Nanobody substitutions at the surface of a carrier domain protein

The target is a carrier domain-containing protein from Corallococcus llansteffanensis, and the binder is a nanobody.

Target sequence: MMRPELRNTVIDEVMKRVRAGMAAPPDDGAELASLGIDSMDIITILTNLEKRAGLDFDRIVGLTPPKTLEDLLTMVEGACA

Starting design: QVQLVESGGGLVRPGGSLRLSCAASGSVDAIFLMGWYRQAPGKQRELVARIVILGRIRYADSVKGRFTISRDNAKNAVYLQMNSLKPEDTAVYYCNAYVLLFTFRSYWGQGTQVTVSS

The two are predicted to dock like this:
Amino acid sequence: MMRPELRNTVIDEVMKRVRAGMAAPPDDGAELASLGIDSMDIITILTNLEKRAGLDFDRIVGLTPPKTLEDLLTMVEGACA
Amino acid sequence: QVQLVESGGGLVRPGGSLRLSCAASGSVDAIFLMGWYRQAPGKQRELVARIVILGRIRYADSVKGRFTISRDNAKNAVYLQMNSLKPEDTAVYYCNAYVLLFTFRSYWGQGTQVTVSS
């Protein structure tokens, strides 16, 4: 199970980059593209998580970019162990 | 595919300076992060400096204020200016790049030796 503090950090980075007018975090099944989050946003999120949470880029080598918030959370959980 | 070629290593006295260069070729448009790592004999490889495509920079604490990383996007190159060198900086320095193509990928250069000795 993902640590709550790590989840909160991911949600914080995501909410900084969602389309305007969204007041509440999306559900985990939400597609990142539908939130207005593109590949450059995903890269920015991951590089900020390296600093904030110790994300190890070597642990994401071989993975495809996340499509949903759940995909991103799973990727980050595996890369910050 | 990305190929990385380092240059600029050598022997220098304490307090001296060196400038490392790393030239990238191949699928260079997919690079989002480039940087330098170093490995001294008997030690683990450690981050020295990284630069993200958007210009954000990270340094190891031991080199802050002495080393400067920079990037030339037109040449797909990254540089490490190393000033006030100390014997503790002696290591093989490796260029590294992260790319996003179909998947996340990582590439390394062959390394360049930096020796700081009297």

Each chain is numbered sequentially, without an antibody numbering scheme. The starting design sits across helices and a loop of the target. In the binder's CDR1, Phe32 and Leu33 lie against target Phe57. In CDR2, Arg50 and Arg58 form salt bridges with target Glu50. CDR3 follows the target loop from Gly62 to Pro65, and its Tyr98 hydrogen-bonds to target Asp58.

All structures here are computed, and each change in binding reflects how a structure prediction model rates the interface, with nothing measured. Every variant is made from, and compared with, the best design so far, called the incumbent. Substitutions are always in the binder, and the residues they contact belong to the target.

1. The first variant combines Ile53Leu, Thr103Glu and Phe104Asn. Ile53 grazes Met40, and Thr103 lies along Gly62, Leu63 and Thr64. Phe104 nestles against Leu46, Ile60 and Met75, with backbone hydrogen bonds to Gly62 and Leu63. By the model, the variant is far less likely to bind, and no reliable pose emerges. Placing a small polar amide in a hydrophobic pocket is a plausible cause, although the three effects cannot be separated.

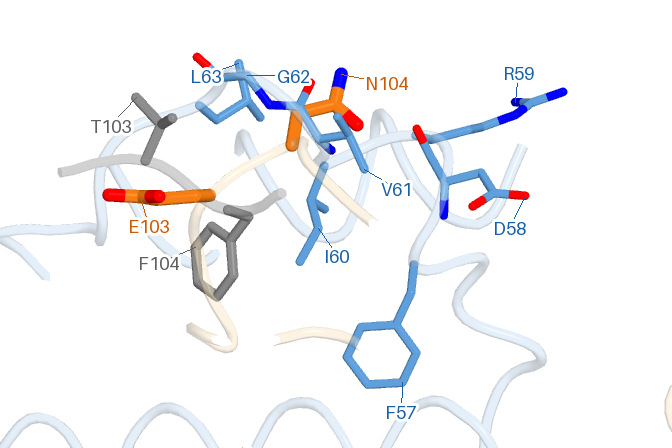
Phe104Asn and Thr103Glu overlaid on the earlier pose near target Phe57 to Leu63, with old side chains gray, new ones orange and target residues blue. Throughout, dashed lines are the polar contacts of just the one model drawn; the description keeps to bonds found in a majority of the models.

2. Phe32Asp, Leu100Phe and Thr103Asn alter residues that touch, respectively, Ile43 and Phe57, Ile43 and Pro65, and the target loop. Together they are expected to reduce affinity. Asp32 and Phe100 retain only Ile43, and Asn103 only Thr64. New CDR2 contacts with Met40 and Thr47 apparently cannot offset this thinner packing.

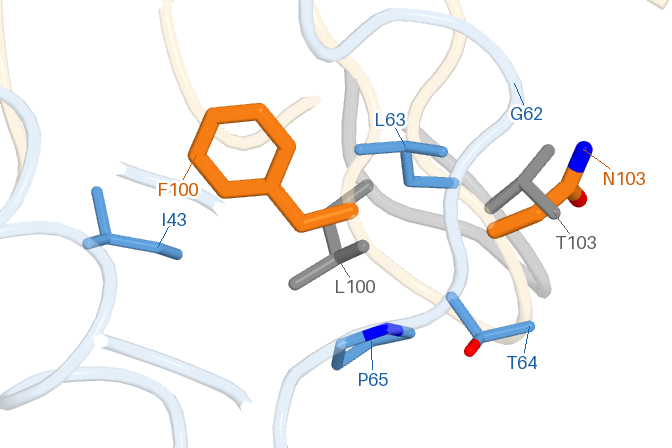
Thr103Asn and Leu100Phe with target Ile43 and Gly62 to Pro65.

3. Leu100Phe is next made alone, replacing the leucine between Ile43 and Pro65. The result is inferior by the score. Phe100 keeps both partners and adds Ser39, so the contacts do not explain the decline. A rigid ring may fit this space less comfortably than an aliphatic chain.

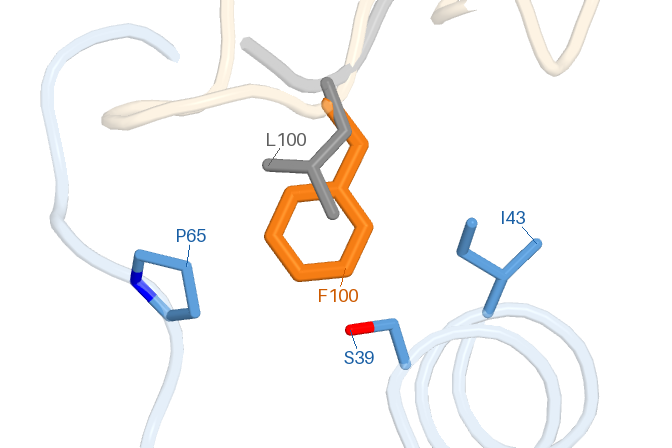
Leu100Phe with target Ser39, Ile43 and Pro65.

4. Leu33Ser, Leu54Pro and Leu100Met replace three leucines, which rest on Phe57, on Met40, and on Ile43 and Pro65, respectively. The combination is predicted to be advantageous and becomes the incumbent. Ser33 only brushes Phe57 and Pro54 has no stable partner, but Met100 spans Ser39, Ile43 and Pro65. Binder Tyr98 gains packing against Asp58 and Val61, and Phe104 against Thr64. Flexible methionine may help CDR3 settle, though no substitution can be credited individually.

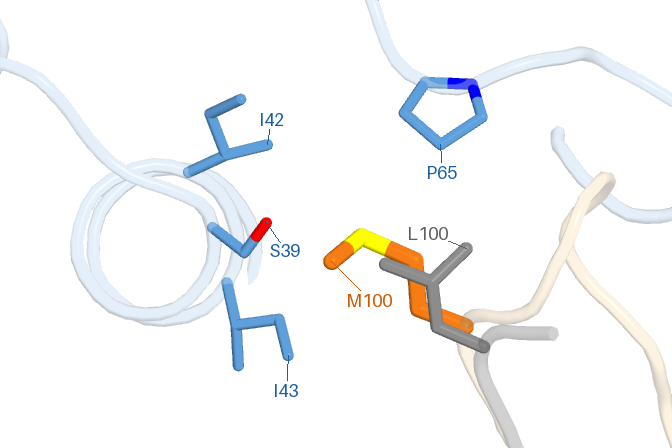
Leu100Met with target Ser39, Ile42, Ile43 and Pro65.

5. Arg50Lys changes a CDR2 residue that pairs with Glu50 and also touches Phe57. This variant is more likely to bind, by the model, and is carried forward. Lys50 preserves the salt bridge but leaves Phe57, while binder Ile53 gains Ile43. The smaller charged group perhaps lets neighbouring residues sit more closely.

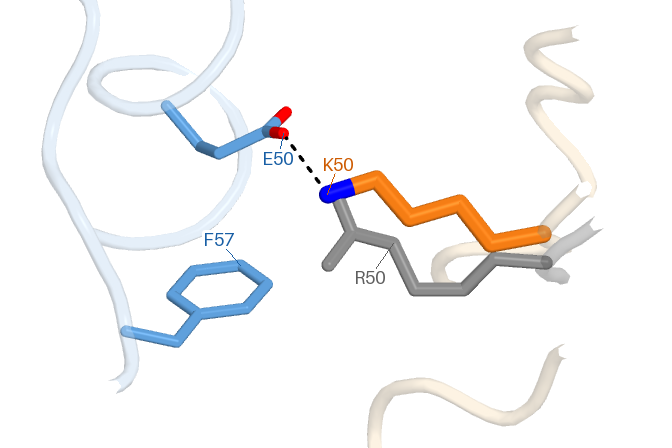
Arg50Lys with target Glu50 and Phe57.

6. Ser33Tyr, Phe102Tyr and Phe104Tyr introduce three tyrosines. In the incumbent, Ser33 lies against Phe57, Phe102 touches Thr64, and Phe104 fills its pocket. A large reduction in affinity is expected. Tyr102 and Tyr104 keep most of the old contacts, but Tyr33 merely skims Glu50, Ile53 loses Ile43, and Met100 loses Ser39 and Ile43. Bulk at position 33, or a hydroxyl in the hydrophobic pocket, could be responsible.

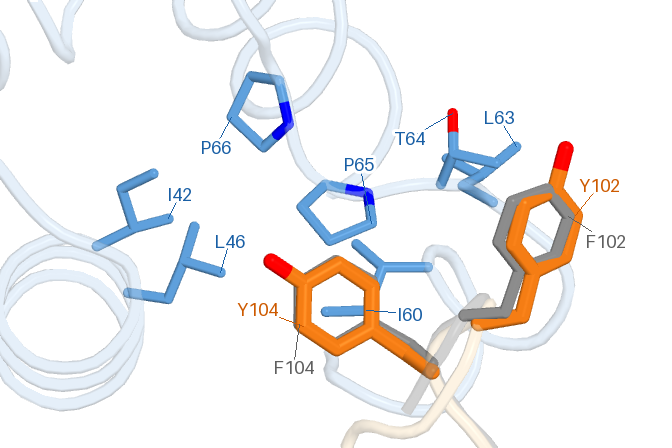
Phe104Tyr and Phe102Tyr with target residues including Leu46, Ile60, Thr64 and Pro65.

7. Ser106Ile enlarges a CDR3 residue that just reaches Val61. The substitution is predicted to be tolerated, with essentially no change, and the incumbent stands. Ile106 does make fuller contact with Val61, which suggests that extra hydrophobic surface at this edge is worth little.

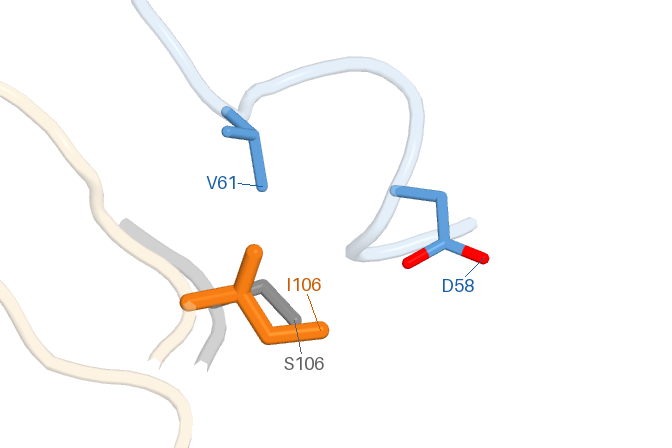
Ser106Ile with target Asp58 and Val61.

8. Tyr98Asp removes a ring that lies against Phe57, Asp58 and Val61 and hydrogen-bonds to Asp58. By the score, the variant is greatly inferior. Asp98 keeps only Phe57, the pose shifts, and binder Ser33, Ile53 and Arg56 lose packing contacts. The likely cost is twofold: the aromatic surface is gone, and a negative charge now lies near target Asp58.

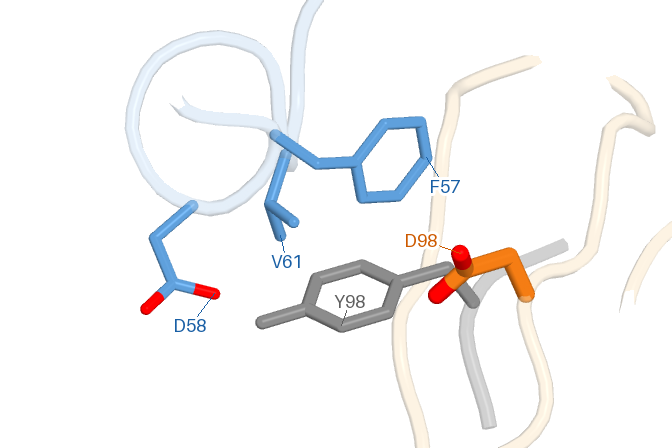
Tyr98Asp with target Phe57, Asp58 and Val61.

9. Arg56Gln, Phe102Pro and Phe104Leu are made together. Arg56 forms a salt bridge with Glu50, hydrogen-bonds to the Thr47 backbone and leans on Lys51, while the phenylalanines occupy Thr64 and the pocket. The model finds binding much less likely. Gln56 offers only a hydrogen bond to Lys51, and Pro102 scarcely meets the loop. Leu104 keeps the backbone bonds and touches Ile60 and Val61, but no longer reaches Leu46 or Met75. An underfilled pocket and the missing salt bridge may both contribute.

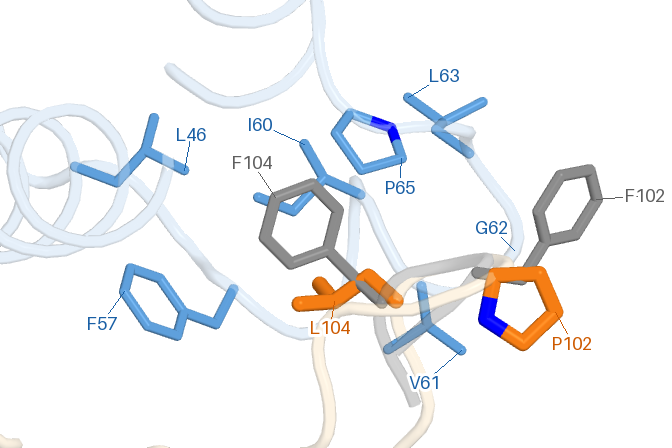
Phe104Leu and Phe102Pro with target Leu46, Phe57, Ile60 to Leu63, and Pro65.

10. Phe32Asp, Arg56Asn and Arg105Pro involve all three CDRs. Phe32 covers Ile43, Thr47 and Phe57, Arg56 engages Thr47, Glu50 and Lys51, and Arg105 lightly touches Val61. The set is predicted to be severely damaging, and the model cannot place the binder with confidence. A charge on the hydrophobic patch, a lost ion pair and a proline constraining the backbone beside Phe104 are all possible causes.

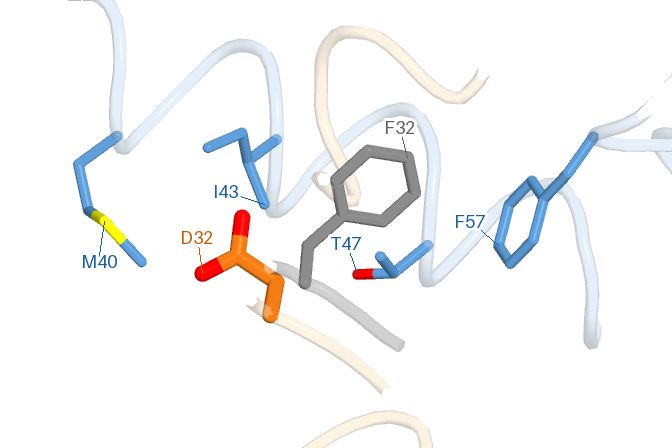
Phe32Asp overlaid on the earlier pose, with target Met40, Ile43, Thr47 and Phe57.

11. Lys50Arg, Ile53Val and Arg56Ser all fall in CDR2, where Lys50 and Arg56 pair with Glu50 and Ile53 touches Ile43. Affinity is expected to fall. Arg50 maintains its salt bridge, but Val53 contacts Met40 instead, Ser56 hardly reaches Thr47, and Ser33 leaves Phe57. Reversing the favourable substitution of variant 5 and removing a charged partner of Glu50 probably both matter.

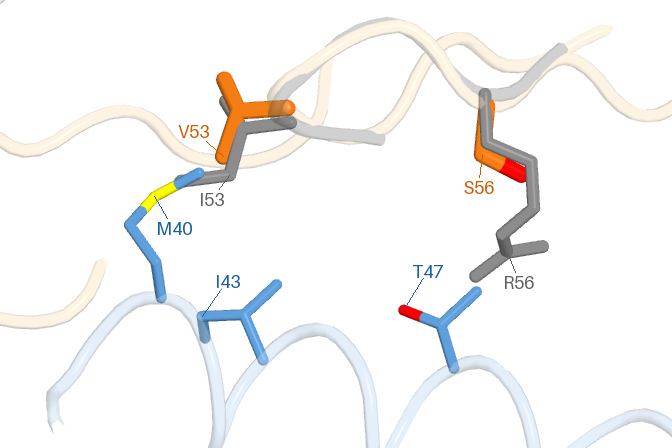
Ile53Val and Arg56Ser with target Met40, Ile43 and Thr47, the old binder overlaid on the new pose.

12. Phe32Gln alone replaces the ring lying over Ile43, Thr47 and Phe57. It is predicted to be highly damaging. Gln32 keeps Ile43 and hydrogen-bonds to Ser39, and in a shifted pose the binder's framework residues Tyr37 and Arg45 reach Glu50 and Asp58. These polar contacts seem a poor exchange for aromatic packing, consistent with both variants that carry Asp32.

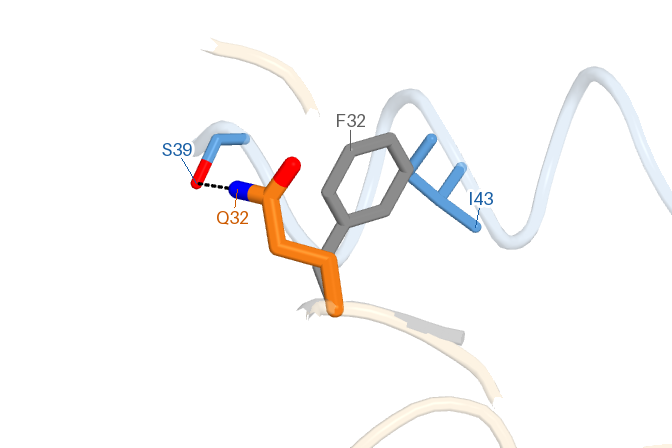
Phe32Gln with target Ser39 and Ile43, the old binder overlaid on the new pose.

13. Ser33Asp adds a charge to the small residue beside Phe57. Binding becomes far less likely, by the model. The nanobody adopts a different pose, in which Asp33 only grazes Pro65. Since leucine and serine are both accommodated here, the difficulty is probably the burial of a carboxylate against Phe57.

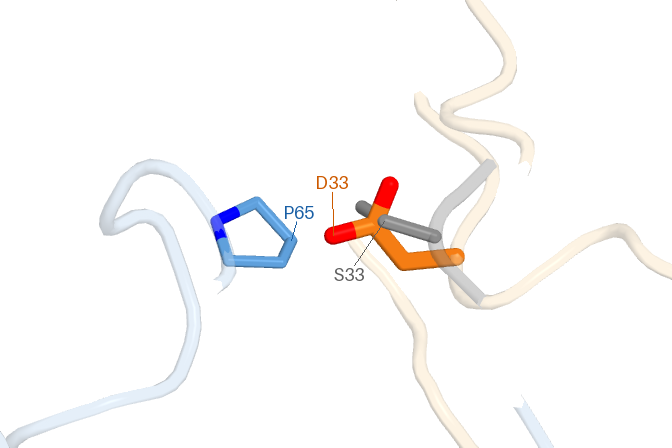
Ser33Asp with target Pro65, the old binder overlaid on the new pose.

14. Phe104Lys changes only the residue enclosed by Leu46, Ile60, Thr64, Pro65 and Met75. The expected affinity drops sharply, and no dependable pose is found. Lysine is long, but it lacks the ring's broad surface and would bring a charge among nonpolar side chains. This supports the view that Phe104 anchors the interface.

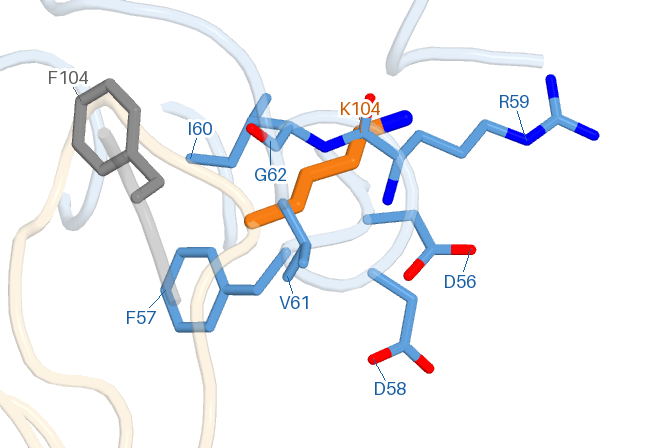
Phe104Lys overlaid on the earlier pose, with target Asp56 to Gly62.

15. Ala30Asn, Ile53Leu and Ser106Lys are combined. Ala30 has no lasting contact, Ile53 touches Ile43, and Ser106 just reaches Val61. The variant is superior by the score and becomes the incumbent. Asn30 meets Ile43, Leu53 makes a backbone hydrogen bond to Thr47, and Lys106 forms a salt bridge with Asp58. These additions around an intact core plausibly explain the gain, though their shares are unknown. They also make Ile53Leu an unlikely main cause of the outcome in variant 1.

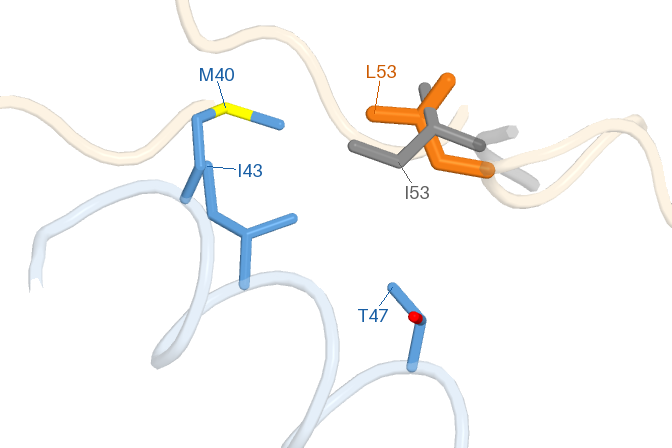
Ile53Leu with target Met40, Ile43 and Thr47.

16. Arg58Ile replaces a CDR2 residue that forms a salt bridge with Glu50. Predicted affinity is about unchanged, and the incumbent is retained. Ile58 makes no consistent contact. The bridge may be redundant because binder Lys50 and Arg56 already pair with the same carboxylate.

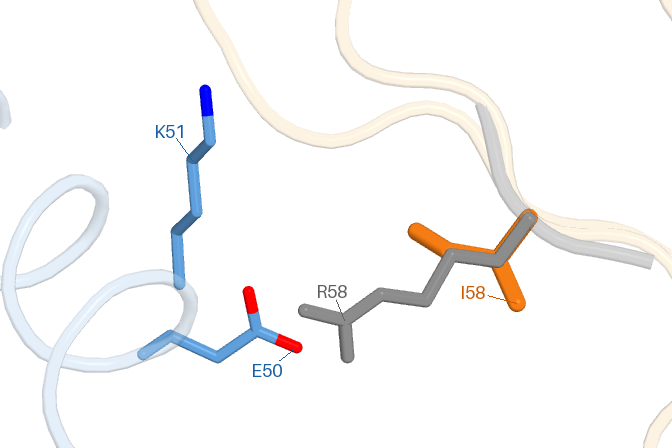
Arg58Ile with target Glu50 and Lys51.

The best design overall is variant 15, which carries Ala30Asn, Leu33Ser, Arg50Lys, Ile53Leu, Leu54Pro, Leu100Met and Ser106Lys. Its interface is confidently modelled, and it is predicted to be far more likely to bind than the starting design.

Final design: QVQLVESGGGLVRPGGSLRLSCAASGSVDNIFSMGWYRQAPGKQRELVAKIVLPGRIRYADSVKGRFTISRDNAKNAVYLQMNSLKPEDTAVYYCNAYVMLFTFRKYWGQGTQVTVSS

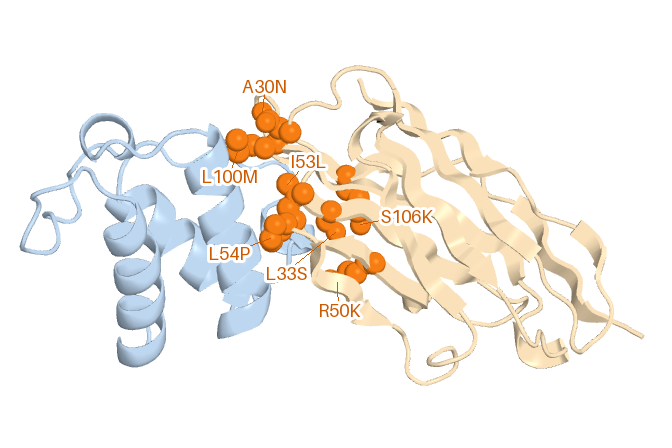
The final complex, with the target pale blue, the binder pale orange and side chains that differ from the start shown as orange spheres.

The predictions favor a binder built on three aromatic residues. Phe104 fills the target pocket of Leu46, Ile60 and Met75 while its backbone pairs with Gly62 and Leu63. Phe32 covers target Ile43, Thr47 and Phe57, and Tyr98 lies over Phe57, Asp58 and Val61. Between target Ile43 and Pro65, they favor an aliphatic chain such as Met100 over phenylalanine, and beside target Phe57 an uncharged residue such as Ser33.

Around this core, the favored designs meet acidic residues with positive charges: Lys50 and Arg56 for target Glu50, and Lys106 for target Asp58, although the evidence for Arg56 and Lys106 comes from combined substitutions. Binder Arg58 appears dispensable, and hydrophobic bulk at position 106 adds little. The predictions argue most strongly against polar or charged replacements for the three aromatic residues, and against a negative charge at binder position 33.